# Reading an antibody interface with the head-to-tail stopper

A tryptophan on a short helix near the N terminus is the most distinctive residue of this site on our target, the head-to-tail stopper. Around it lie proline-rich loops and strands that mix greasy and polar side chains. What should an antibody Fv offer such a surface?

Target sequence: MRAPTWLMPHRITIQRYRGDGPVGPVYWPPGPPIAALVSETVRTVRDRTGAEVTSTAQIIAAPGLDCPAQSRVTLPSGRVTTALHVAAHTAPGLPVPESTEVFCE

Starting Fv: VH: QVQLVQSGAEVKKPGASVKVSCKASGYHFWIYWMHWVRQAPGQGLEWMGRILFVDGNAKYAPRLQDRVTMTRDTSTSTVYMELSSLRSEDTAVYYCARSILVFQEYWGQGTTVTVSS VL: DVVMTQSPLSLPVTLGQPASISCKSSQSLLDDEGTIALNWFQQRPGQSPRRLIYWGSNRDSGVPDRFSGSGSGTDFTLKISRVEAEDVGVYYCMQEDEDTGTFGQGTRLEIK

Modelled complex:
């Protein structure tokens, strides 16, 4: 089950990280605008190893969003940032809609 | 846990305005919708409107749109509902309620507003 | 404007027996994504409302499995398989769309 699009009024664009090239990171071309909820705020979050990292933008989007770490993300403000960590929201035992959360630099 | 704490009870005269606050405590999580719902004595629930906290965009119930304004203050994690041109039928308990899509729902304790001459 | 109509408005029930509350909308609540924007709320005496069911049939966290929501289109039902004393209160259906939200009138559940 998916949230209605009107609950996600913001739009982001993702250039997925492809790997490193001779002169730095290489990206796939920008994808189409994606419906999301975006907060451009500073938060300390914990990554999968428990380490604290600083995030300056947090994004909630539909499940299965393909946004690997190091991808470039264009926010509604026009600011371009980098994905730090992606979390799937499929909490066991809770009847909540699936979603993807992206923490950006 | 997130807790929604509303401002205290208010007594107002007809024609005045009231501004009720709803402060979210806990960590700063700014990606949510805040709804306002009121309940007149002995009556059912009436949806007043909602505001997206992160950008301040709001939608209002058509019956109230000329008199209600919702705003937020990101520095204090507080949402405000202001109702103007008060009438006796505006006497009610006013609730704020938070949701993030459908992940979590929290309700404030309610704020009683009494409008009497 | 979407009109939400509940029945019955008063529902006396014997402890341990099932209860069923109907909610009908004046328009289909099924959106283009296949989501049904109908919620059920419980308000115990003297308390703030609490969501029980979201999007037609999904139980909220901490809601006992004796509560279930069903229906589609314009006709929706909240069922309690075995009523307990703590279930006393008023139950509301609520629709929400891009522009507005609307509650039903409420159904008062009482123990006989």
């Amino acid at each position: 089950m998916r949230a209605p699009t009107w609950l996600m009024p913001h739009r982001i664009t993702i250039q997925r990280y492809r790997g490193d090239g001779p002169v730095g990171p290489v990206y796939w071309p920008p994808g189409p605008p994606i419906a999301a909820l975006v907060s451009e705020t500073v938060r300390t979050v914990r990554d999968r190893t428990g380490a604290e990292v600083t995030s300056t933008a947090q994004i909630i989007a539909a499940p299965g969003l393909d946004c690997p770490a190091q991808s470039r993300v264009t926010l509604p403000s026009g600011r371009v940032t980098t994905a730090l960590h992606v979390a799937a929201h499929t909490a066991p035992g809770l009847p909540v809609p699936e979603s993807t959360e992206v923490f950006c630099e | 846990q997130v807790q929604l704490v509303q401002s205290g009870a208010e007594v107002k005269k007809p024609g005045a305005s009231v501004k009720v606050s709803c402060k979210a405590s806990g960590y700063h999580f700014w990606i949510y919708w805040m709804h306002w719902v009121r309940q007149a004595p002995g009556q059912g629930l009436e949806w007043m409107g909602r505001i997206l906290f992160v950008d301040g965009n709001a939608k209002y119930a058509p019956r109230l749109q000329d008199r209600v304004t919702m705003t937020r203050d990101t520095s204090t994690s507080t949402v405000y509902m202001e109702l103007s041109s008060l009438r006796s039928e505006d006497t009610a308990v006013y609730y704020c309620a938070r949701s993030i899509l459908v992940f979590q729902e929290y309700w404030g304790q309610g704020t009683t507003v009494t409008v009497s001459s | 404007d979407v009109v939400m109509t509940q029945s019955p408005l008063s529902l006396p029930v014997t402890l341990g027996q099932p209860a069923s509350i109907s909610c009908k909308s004046s328009q289909s609540l099924l959106d283009d994504e296949g989501t049904i924007a109908l919620n059920w709320f419980q308000q115990r005496p003297g308390q703030s409302p609490r969501r029980l069911i979201y999007w037609g049939s999904n139980r909220d966290s901490g809601v006992p499995d004796r509560f279930s929501g069903s229906g589609s289109g314009t006709d929706f039902t909240l069922k309690i398989s075995r009523v307990e004393a703590e279930d006393v209160g008023v139950y509301y259906c609520m629709q929400e769309d891009e522009d507005t939200g609307t509650f039903g009138q409420g159904t008062r559940l009482e123990i006989k």

Every structure and binding outcome here is computed, and none comes from a measurement. Numbering runs sequentially along each chain, without an antibody scheme. Binder residues are marked VH or VL, and all others belong to the target. Each mutant is built on the best design so far, the reference, and compared with it.

## 1. VL S61H

Is VL S61H an upgrade?

Result: No, more of a predicted sidegrade. VL Ser61, in CDR-L2, makes no steady contact with the target, and neither does histidine, which probably explains the indifference. The starting design remains the reference.

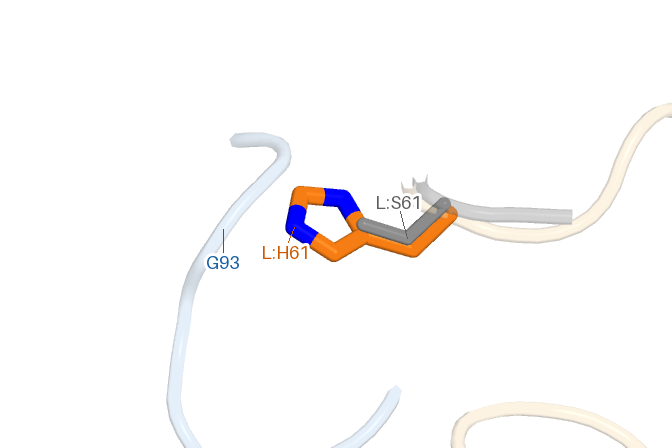
VL S61H near target Gly93, with the old binder laid onto the new pose, the old side chain gray, the new one orange and the target blue. Here and below, any dashes link polar atoms that lie close in one sampled model; the description keeps to bonds found in a majority of the models.

## 2. VH L52M with VL S61D

Is this pair of swaps a gain or a loss for binding, in your view?

Result: Seemingly a loss, as modelled. VH Leu52, in CDR-H2, rests against target Pro9 and Leu37, while VL Ser61 has no steady partner. The mutant cannot be placed confidently. Flexible methionine may fit that patch less well than branched leucine, though the new aspartate could also contribute.

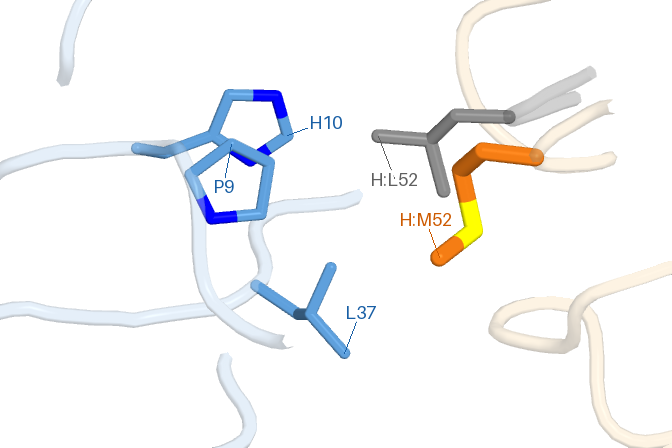
VH L52M beside target Pro9, His10 and Leu37.

## 3. VH D55N with VL E98L

Do these swaps make the association less stable?

Result: Yes, it is predicted to become far less stable. In the reference, VH Asp55 of CDR-H2 hydrogen-bonds to target His10, and VL Glu98 of CDR-L3 lies against Trp6. Both swaps remove a negative charge from a contact position. With no reliable pose for the mutant, we cannot say which matters more.

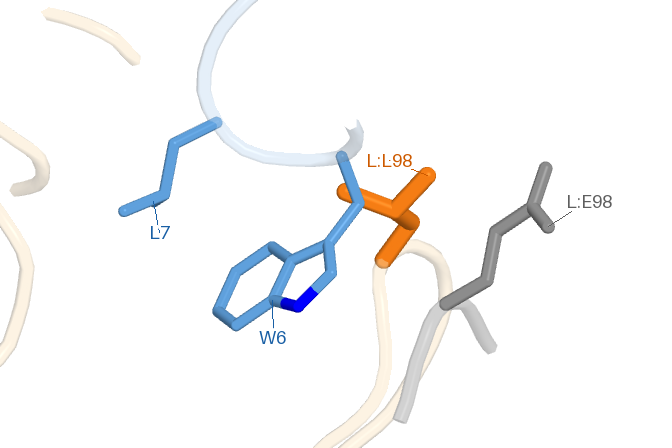
VL E98L beside target Trp6 and Leu7.

## 4. VL R59S

What's the verdict on VL R59S?

Result: Neutral, with predicted binding about unchanged. Neither arginine nor serine at this CDR-L2 position holds on to the target, so the long, charged side chain appears dispensable. We keep the reference.

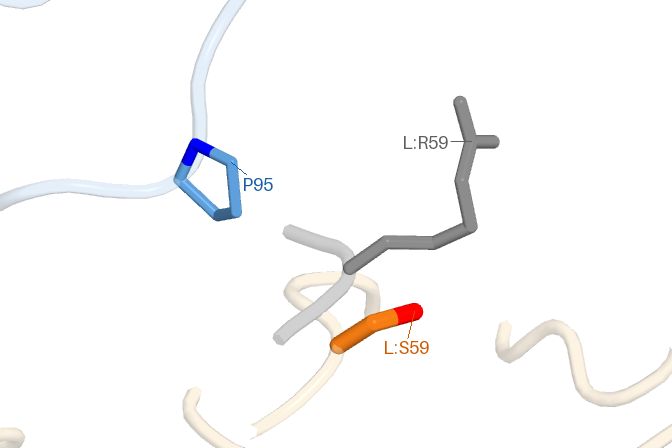
VL R59S near target Pro95.

## 5. VH W33Y

Is the VH W33Y mutant worse at binding than the reference?

Result: No, it is predicted to be far better. VH Trp33, in CDR-H1, presses against target Leu7. Tyrosine keeps that contact and adds a hydrogen bond to the Leu7 backbone, although VH Arg50 loses its packing against Trp6. A smaller ring tipped with a hydroxyl seems to suit a helix that offers both a greasy side chain and an accessible backbone. This mutant becomes the reference.

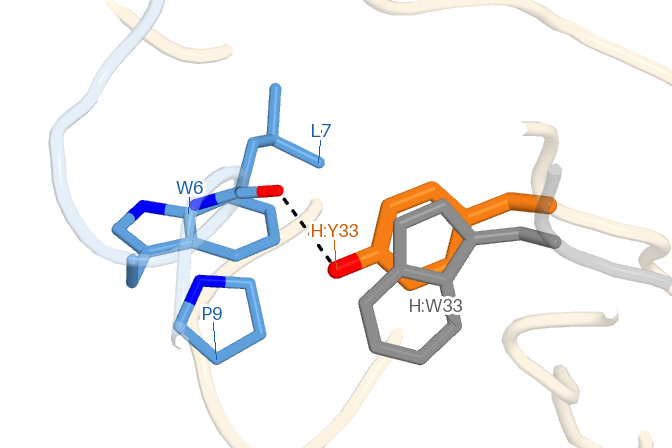
VH W33Y beside target Trp6, Leu7 and Pro9.

## 6. VL T35D/D97L

Suppose we introduce VL T35D/D97L. What happens to binding?

Result: Predicted binding decreases sharply. VL Thr35, in CDR-L1, sits against target Pro4, and VL Asp97, in CDR-L3, only grazes Trp6. No trustworthy pose emerges. A charge beside the nonpolar proline ring could be costly, as could a leucine in the acidic CDR-L3 loop.

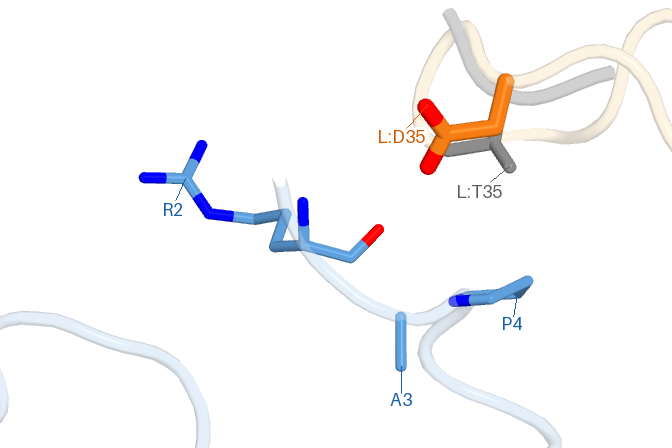
VL T35D near target Arg2, Ala3 and Pro4, with the mutant laid onto the reference pose.

## 7. VH I31N/V54L/L101W with VL E96M

Is this combination an upgrade?

Result: No, a large predicted downgrade. All the replaced residues touch the target: VH Ile31 meets Leu37, Ser39 and Ile60; VH Val54 meets Ser39; VH Leu101 meets Ala3, Leu7 and Leu37; and VL Glu96 meets Trp6. The mutant's placement is uncertain. Asparagine may be too polar for this greasy surface, or tryptophan too bulky, but no single swap can be blamed.

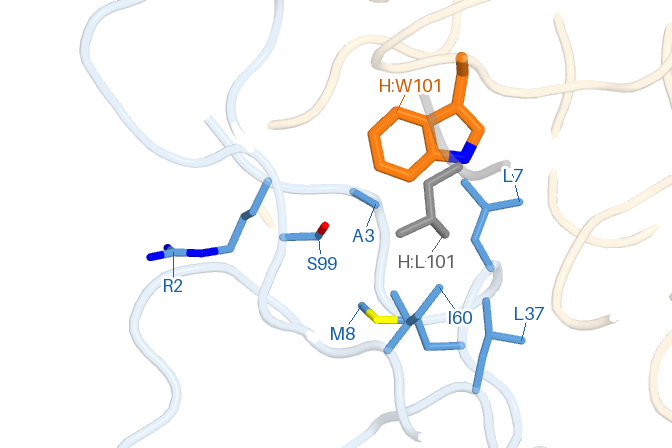
VH L101W among target Ala3, Leu7, Met8, Leu37 and Ile60, with the mutant laid onto the reference pose.

## 8. VH L52F with VL T35Q

Would you call this mutant a gain or a loss?

Result: Seemingly a heavy loss in computed binding. VH Leu52 covers target Pro9 and Leu37, and VL Thr35 covers Pro4. Both replacements are larger and might crowd these proline contacts, although there is no dependable pose to show it.

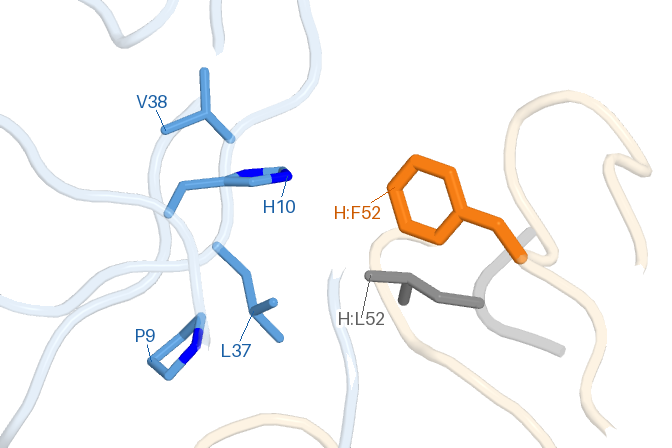
VH L52F beside target Pro9, His10, Leu37 and Val38.

## 9. VH D55F

Does VH D55F make the association less stable?

Result: Yes, far less stable in the prediction. Phenylalanine cannot replace the hydrogen bond from VH Asp55 to target His10, and the mutant finds no convincing pose. Because this swap stands alone, it suggests that the position needs a small polar partner for the histidine.

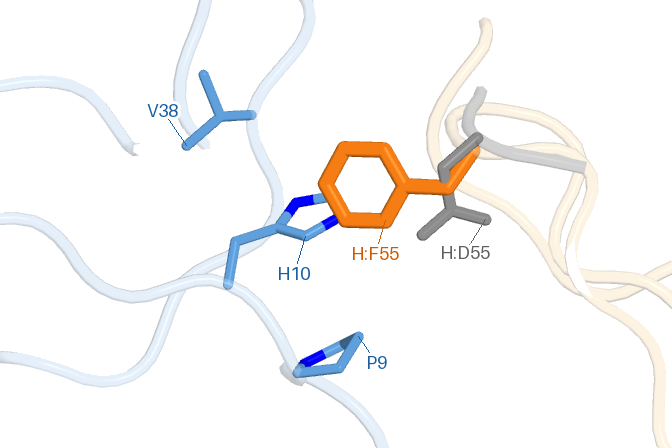
VH D55F near target Pro9, His10 and Val38, with the mutant laid onto the reference pose.

## 10. VH Y27W/Y33V with VL E33Y/D97F

What's the verdict on these swaps together?

Result: Unfavourable, with much weaker predicted binding. Valine cannot make the hydrogen bond that VH Tyr33 makes to target Leu7. VL Glu33, in CDR-L1, bonds to both the side chain and backbone of Thr5, an arrangement tyrosine may not match. VH Tyr27 has no steady contact, and VL Asp97 merely brushes Trp6. The mutant's pose is unresolved, and the causes stay entangled.

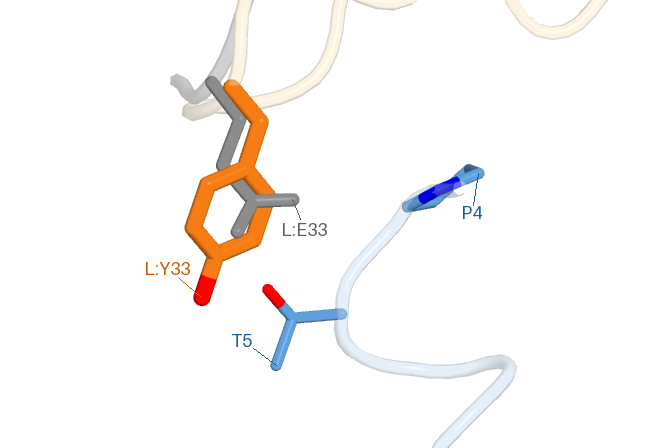
VL E33Y near target Pro4 and Thr5, with the mutant laid onto the reference pose.

## 11. VH R50V/F103R with VL D31S/A37L

Does this mutant bind worse than the reference?

Result: No, it is expected to bind better. In CDR-L1, VL Ala37 has no steady contact, but the longer leucine reaches target Pro4, while VL Thr35 lets go of that ring. VH R50V and VL D31S give up faint contacts with Trp6 and Pro4, respectively. Neither phenylalanine nor arginine at VH 103, in CDR-H3, engages steadily here. Nonpolar packing against proline is a plausible but unisolated cause, and all four swaps enter the reference.

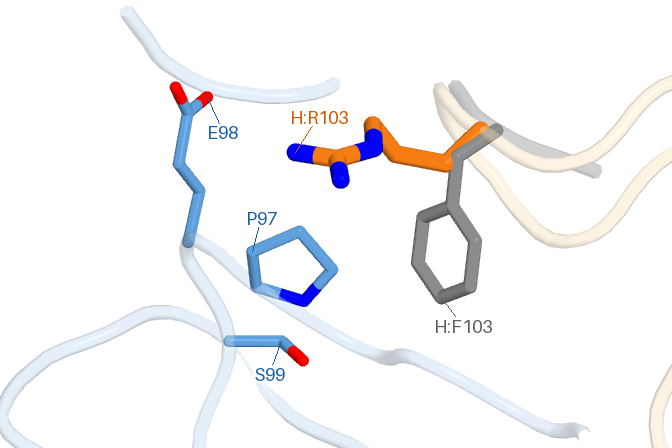
VH F103R near target Pro97, Glu98 and Ser99.

## 12. VL D97F

If we introduce VL D97F alone, what happens to binding?

Result: Modelled binding decreases greatly. VL Asp97 hardly touches target Trp6, and phenylalanine makes no steady contact. Yet VL Glu96 and VL Glu98 both lose their packing against Trp6, and VL Asp99 takes their place. The aspartate may therefore help shape CDR-L3 so that its neighbours meet the tryptophan.

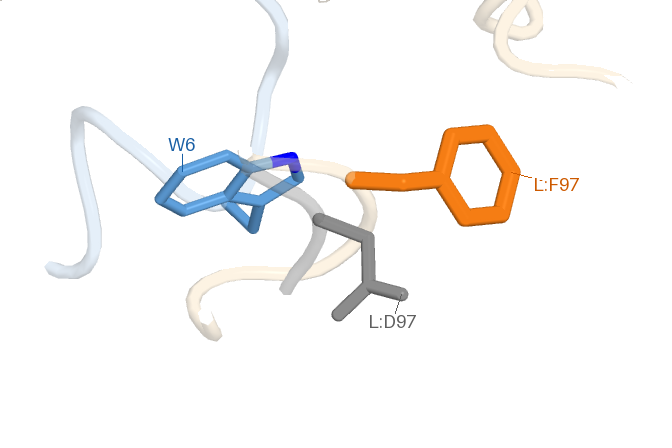
VL D97F near target Trp6.

## 13. VH L52Y

Is VH L52Y an upgrade?

Result: No, a steep predicted downgrade. Leucine nestles against target Pro9 and Leu37, whereas the tyrosine mutant has no credible placement. Together with the methionine and phenylalanine mutants, this lone swap suggests that the patch prefers leucine's compact, branched shape.

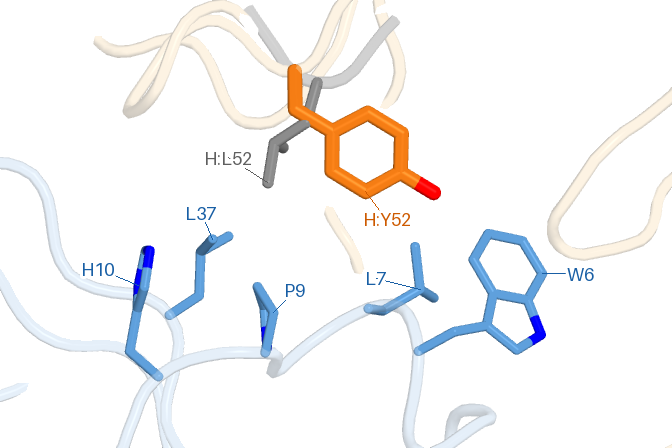
VH L52Y among target Trp6, Leu7, Pro9, His10 and Leu37.

## 14. VH N57V/R103Y/Q104L with VL D97L

In your view, is this set a gain or a loss?

Result: Seemingly a large loss, by prediction. None of the three VH residues has a steady target contact, and the mutant's pose is unreliable, so direct contacts explain little. Removing VL Asp97, at the edge of Trp6, is a suspect given mutant 12.

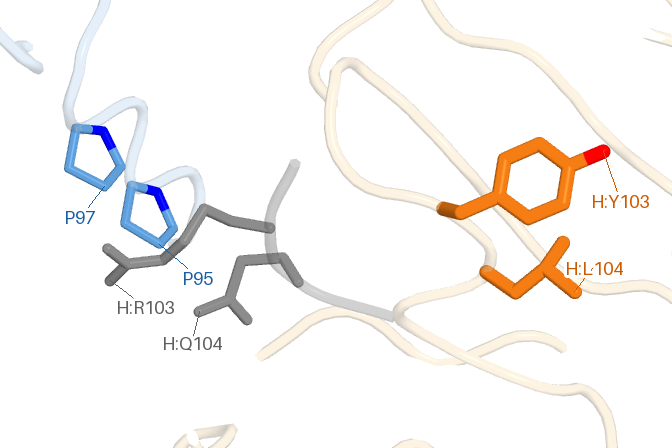
VH R103Y/Q104L near target Pro95 and Pro97, with the mutant laid onto the reference pose.

## 15. VH W30Q/D55V

Does VH W30Q/D55V destabilize the association?

Result: Yes, the computed association is much less stable. VH Trp30, in CDR-H1, leans on target Thr41, and VH Asp55 bonds to His10. The new contacts cannot be read with confidence. Valine's side chain cannot hydrogen-bond, which echoes mutant 9, but the glutamine may share the cost.

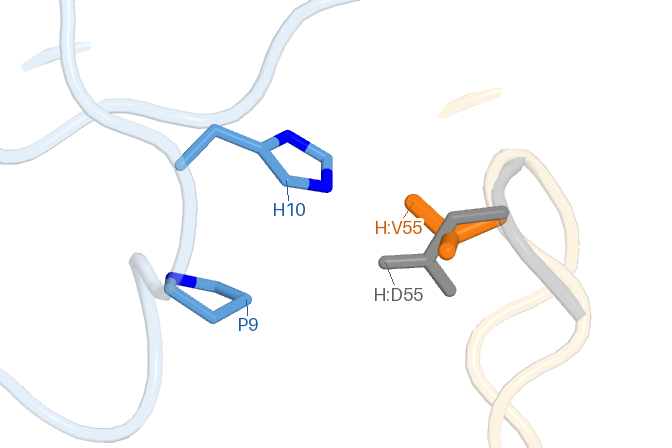
VH D55V near target Pro9 and His10, with the mutant laid onto the reference pose.

## 16. VH Y27K with VL D97I

What's the verdict on this pair?

Result: Strongly unfavourable for predicted binding. VH Tyr27, in CDR-H1, skims target Arg43, and lysine loses that contact. Isoleucine at VL 97 grazes Trp6 just as aspartate does, while VL Asp99 now packs against the ring. These small shifts do not explain so large a drop. Repulsion from Arg43 and a disturbed CDR-L3 are both possible.

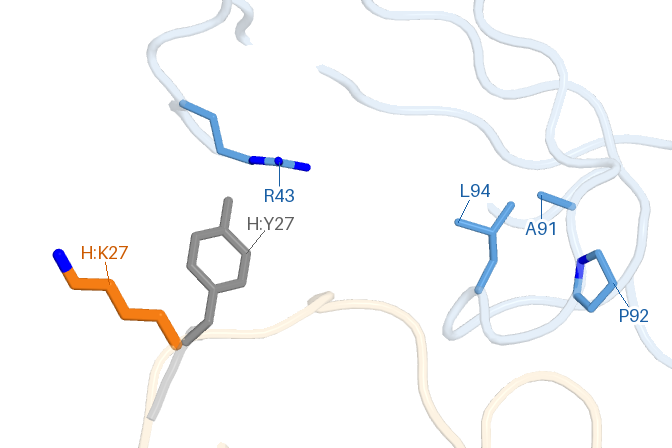
VH Y27K with target Arg43, Ala91, Pro92 and Leu94.

## 17. VH Y27E/W30N

Is VH Y27E/W30N worse at binding than the reference?

Result: No, it is modelled as far better. At VH 30, tryptophan's packing against target Thr41 gives way to an asparagine hydrogen bond with Ser39. VH Glu27 loses tyrosine's light touch on Arg43, though its charge may suit that neighbourhood.

CDR-H3 also gains contacts: VH Leu101 packs against target Glu98, VH Val102 makes a backbone hydrogen bond to the same residue, and VH Arg103 meets His89. Shedding two bulky rings may let the Fv settle more closely. Neither swap earns the credit alone, and both pass into the reference.

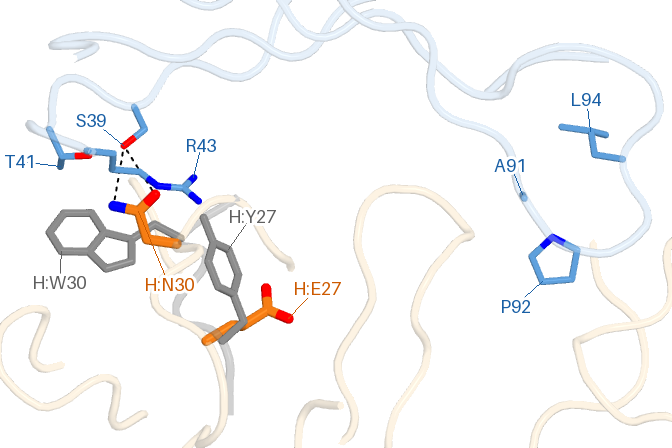
VH Y27E/W30N with target Ser39, Thr41 and Arg43.

## 18. VH H28T/I31L

Suppose we introduce VH H28T/I31L. What happens to binding?

Result: Predicted binding decreases. In CDR-H1, threonine loses the faint contact of VH His28 with target Arg43. Leucine at VH 31 keeps Leu37, Ser39 and Ile60 and adds Val38, while VH Arg103 picks up Pro97. However, VH Asp55 stops packing against His10, and VH Leu101 against Ala3 and Glu98. The local gain may come at the expense of fit elsewhere, and the reference stands.

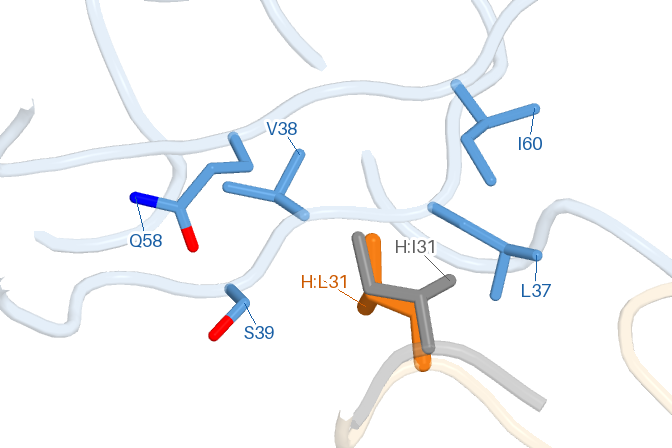
VH I31L among target Leu37, Val38, Ser39, Gln58 and Ile60.

## What does this target want?

The best design is mutant 17, which carries VH Y27E/W30N/W33Y/R50V/F103R and VL D31S/A37L. Its interface is confidently modelled, and it is predicted to bind far better than the start.

Final Fv: VH: QVQLVQSGAEVKKPGASVKVSCKASGEHFNIYYMHWVRQAPGQGLEWMGVILFVDGNAKYAPRLQDRVTMTRDTSTSTVYMELSSLRSEDTAVYYCARSILVRQEYWGQGTTVTVSS VL: DVVMTQSPLSLPVTLGQPASISCKSSQSLLSDEGTILLNWFQQRPGQSPRRLIYWGSNRDSGVPDRFSGSGSGTDFTLKISRVEAEDVGVYYCMQEDEDTGTFGQGTRLEIK

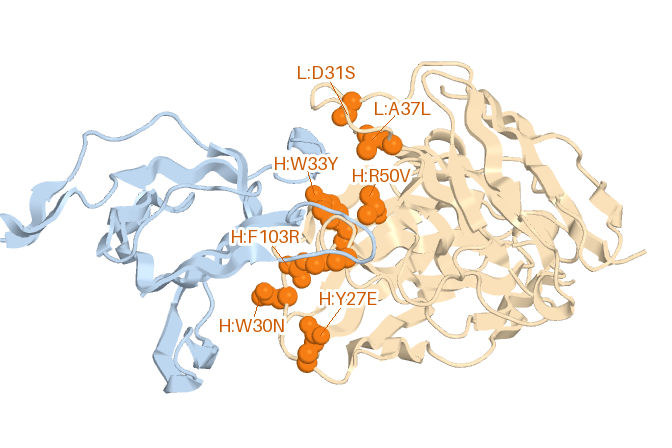
The whole final complex, with the target pale blue, the binder pale orange and the side chains that differ from the start as orange spheres.

Around the target's N-terminal helix, the predictions favor packing combined with hydrogen bonds. VH Tyr33 bonds to the Leu7 backbone and is the only improvement traced to a single swap. VL Glu33 bonds to Thr5 and VL Thr35 to the Arg2 backbone, while VL Trp55 covers the first residues. VL Leu37, VL Glu96 and VL Glu98 surround Trp6.

Along the strands, they favor branched aliphatic residues, with VH Ile31, VH Leu52 and VH Leu101 converging on target Leu37. Small polar partners flank these: VH Asn30 for Ser39 and VH Asp55 for His10. Toward the target's C terminus, the final model has VH Arg103 in a salt bridge with Glu98, and framework VL Tyr54 bonded to the backbone of Pro92 and Leu94.

The predictions argue against aromatic rings at VH 52, nonpolar residues at VH 55 and hydrophobic replacements for VL Asp97, which seems to matter despite scarcely touching the target.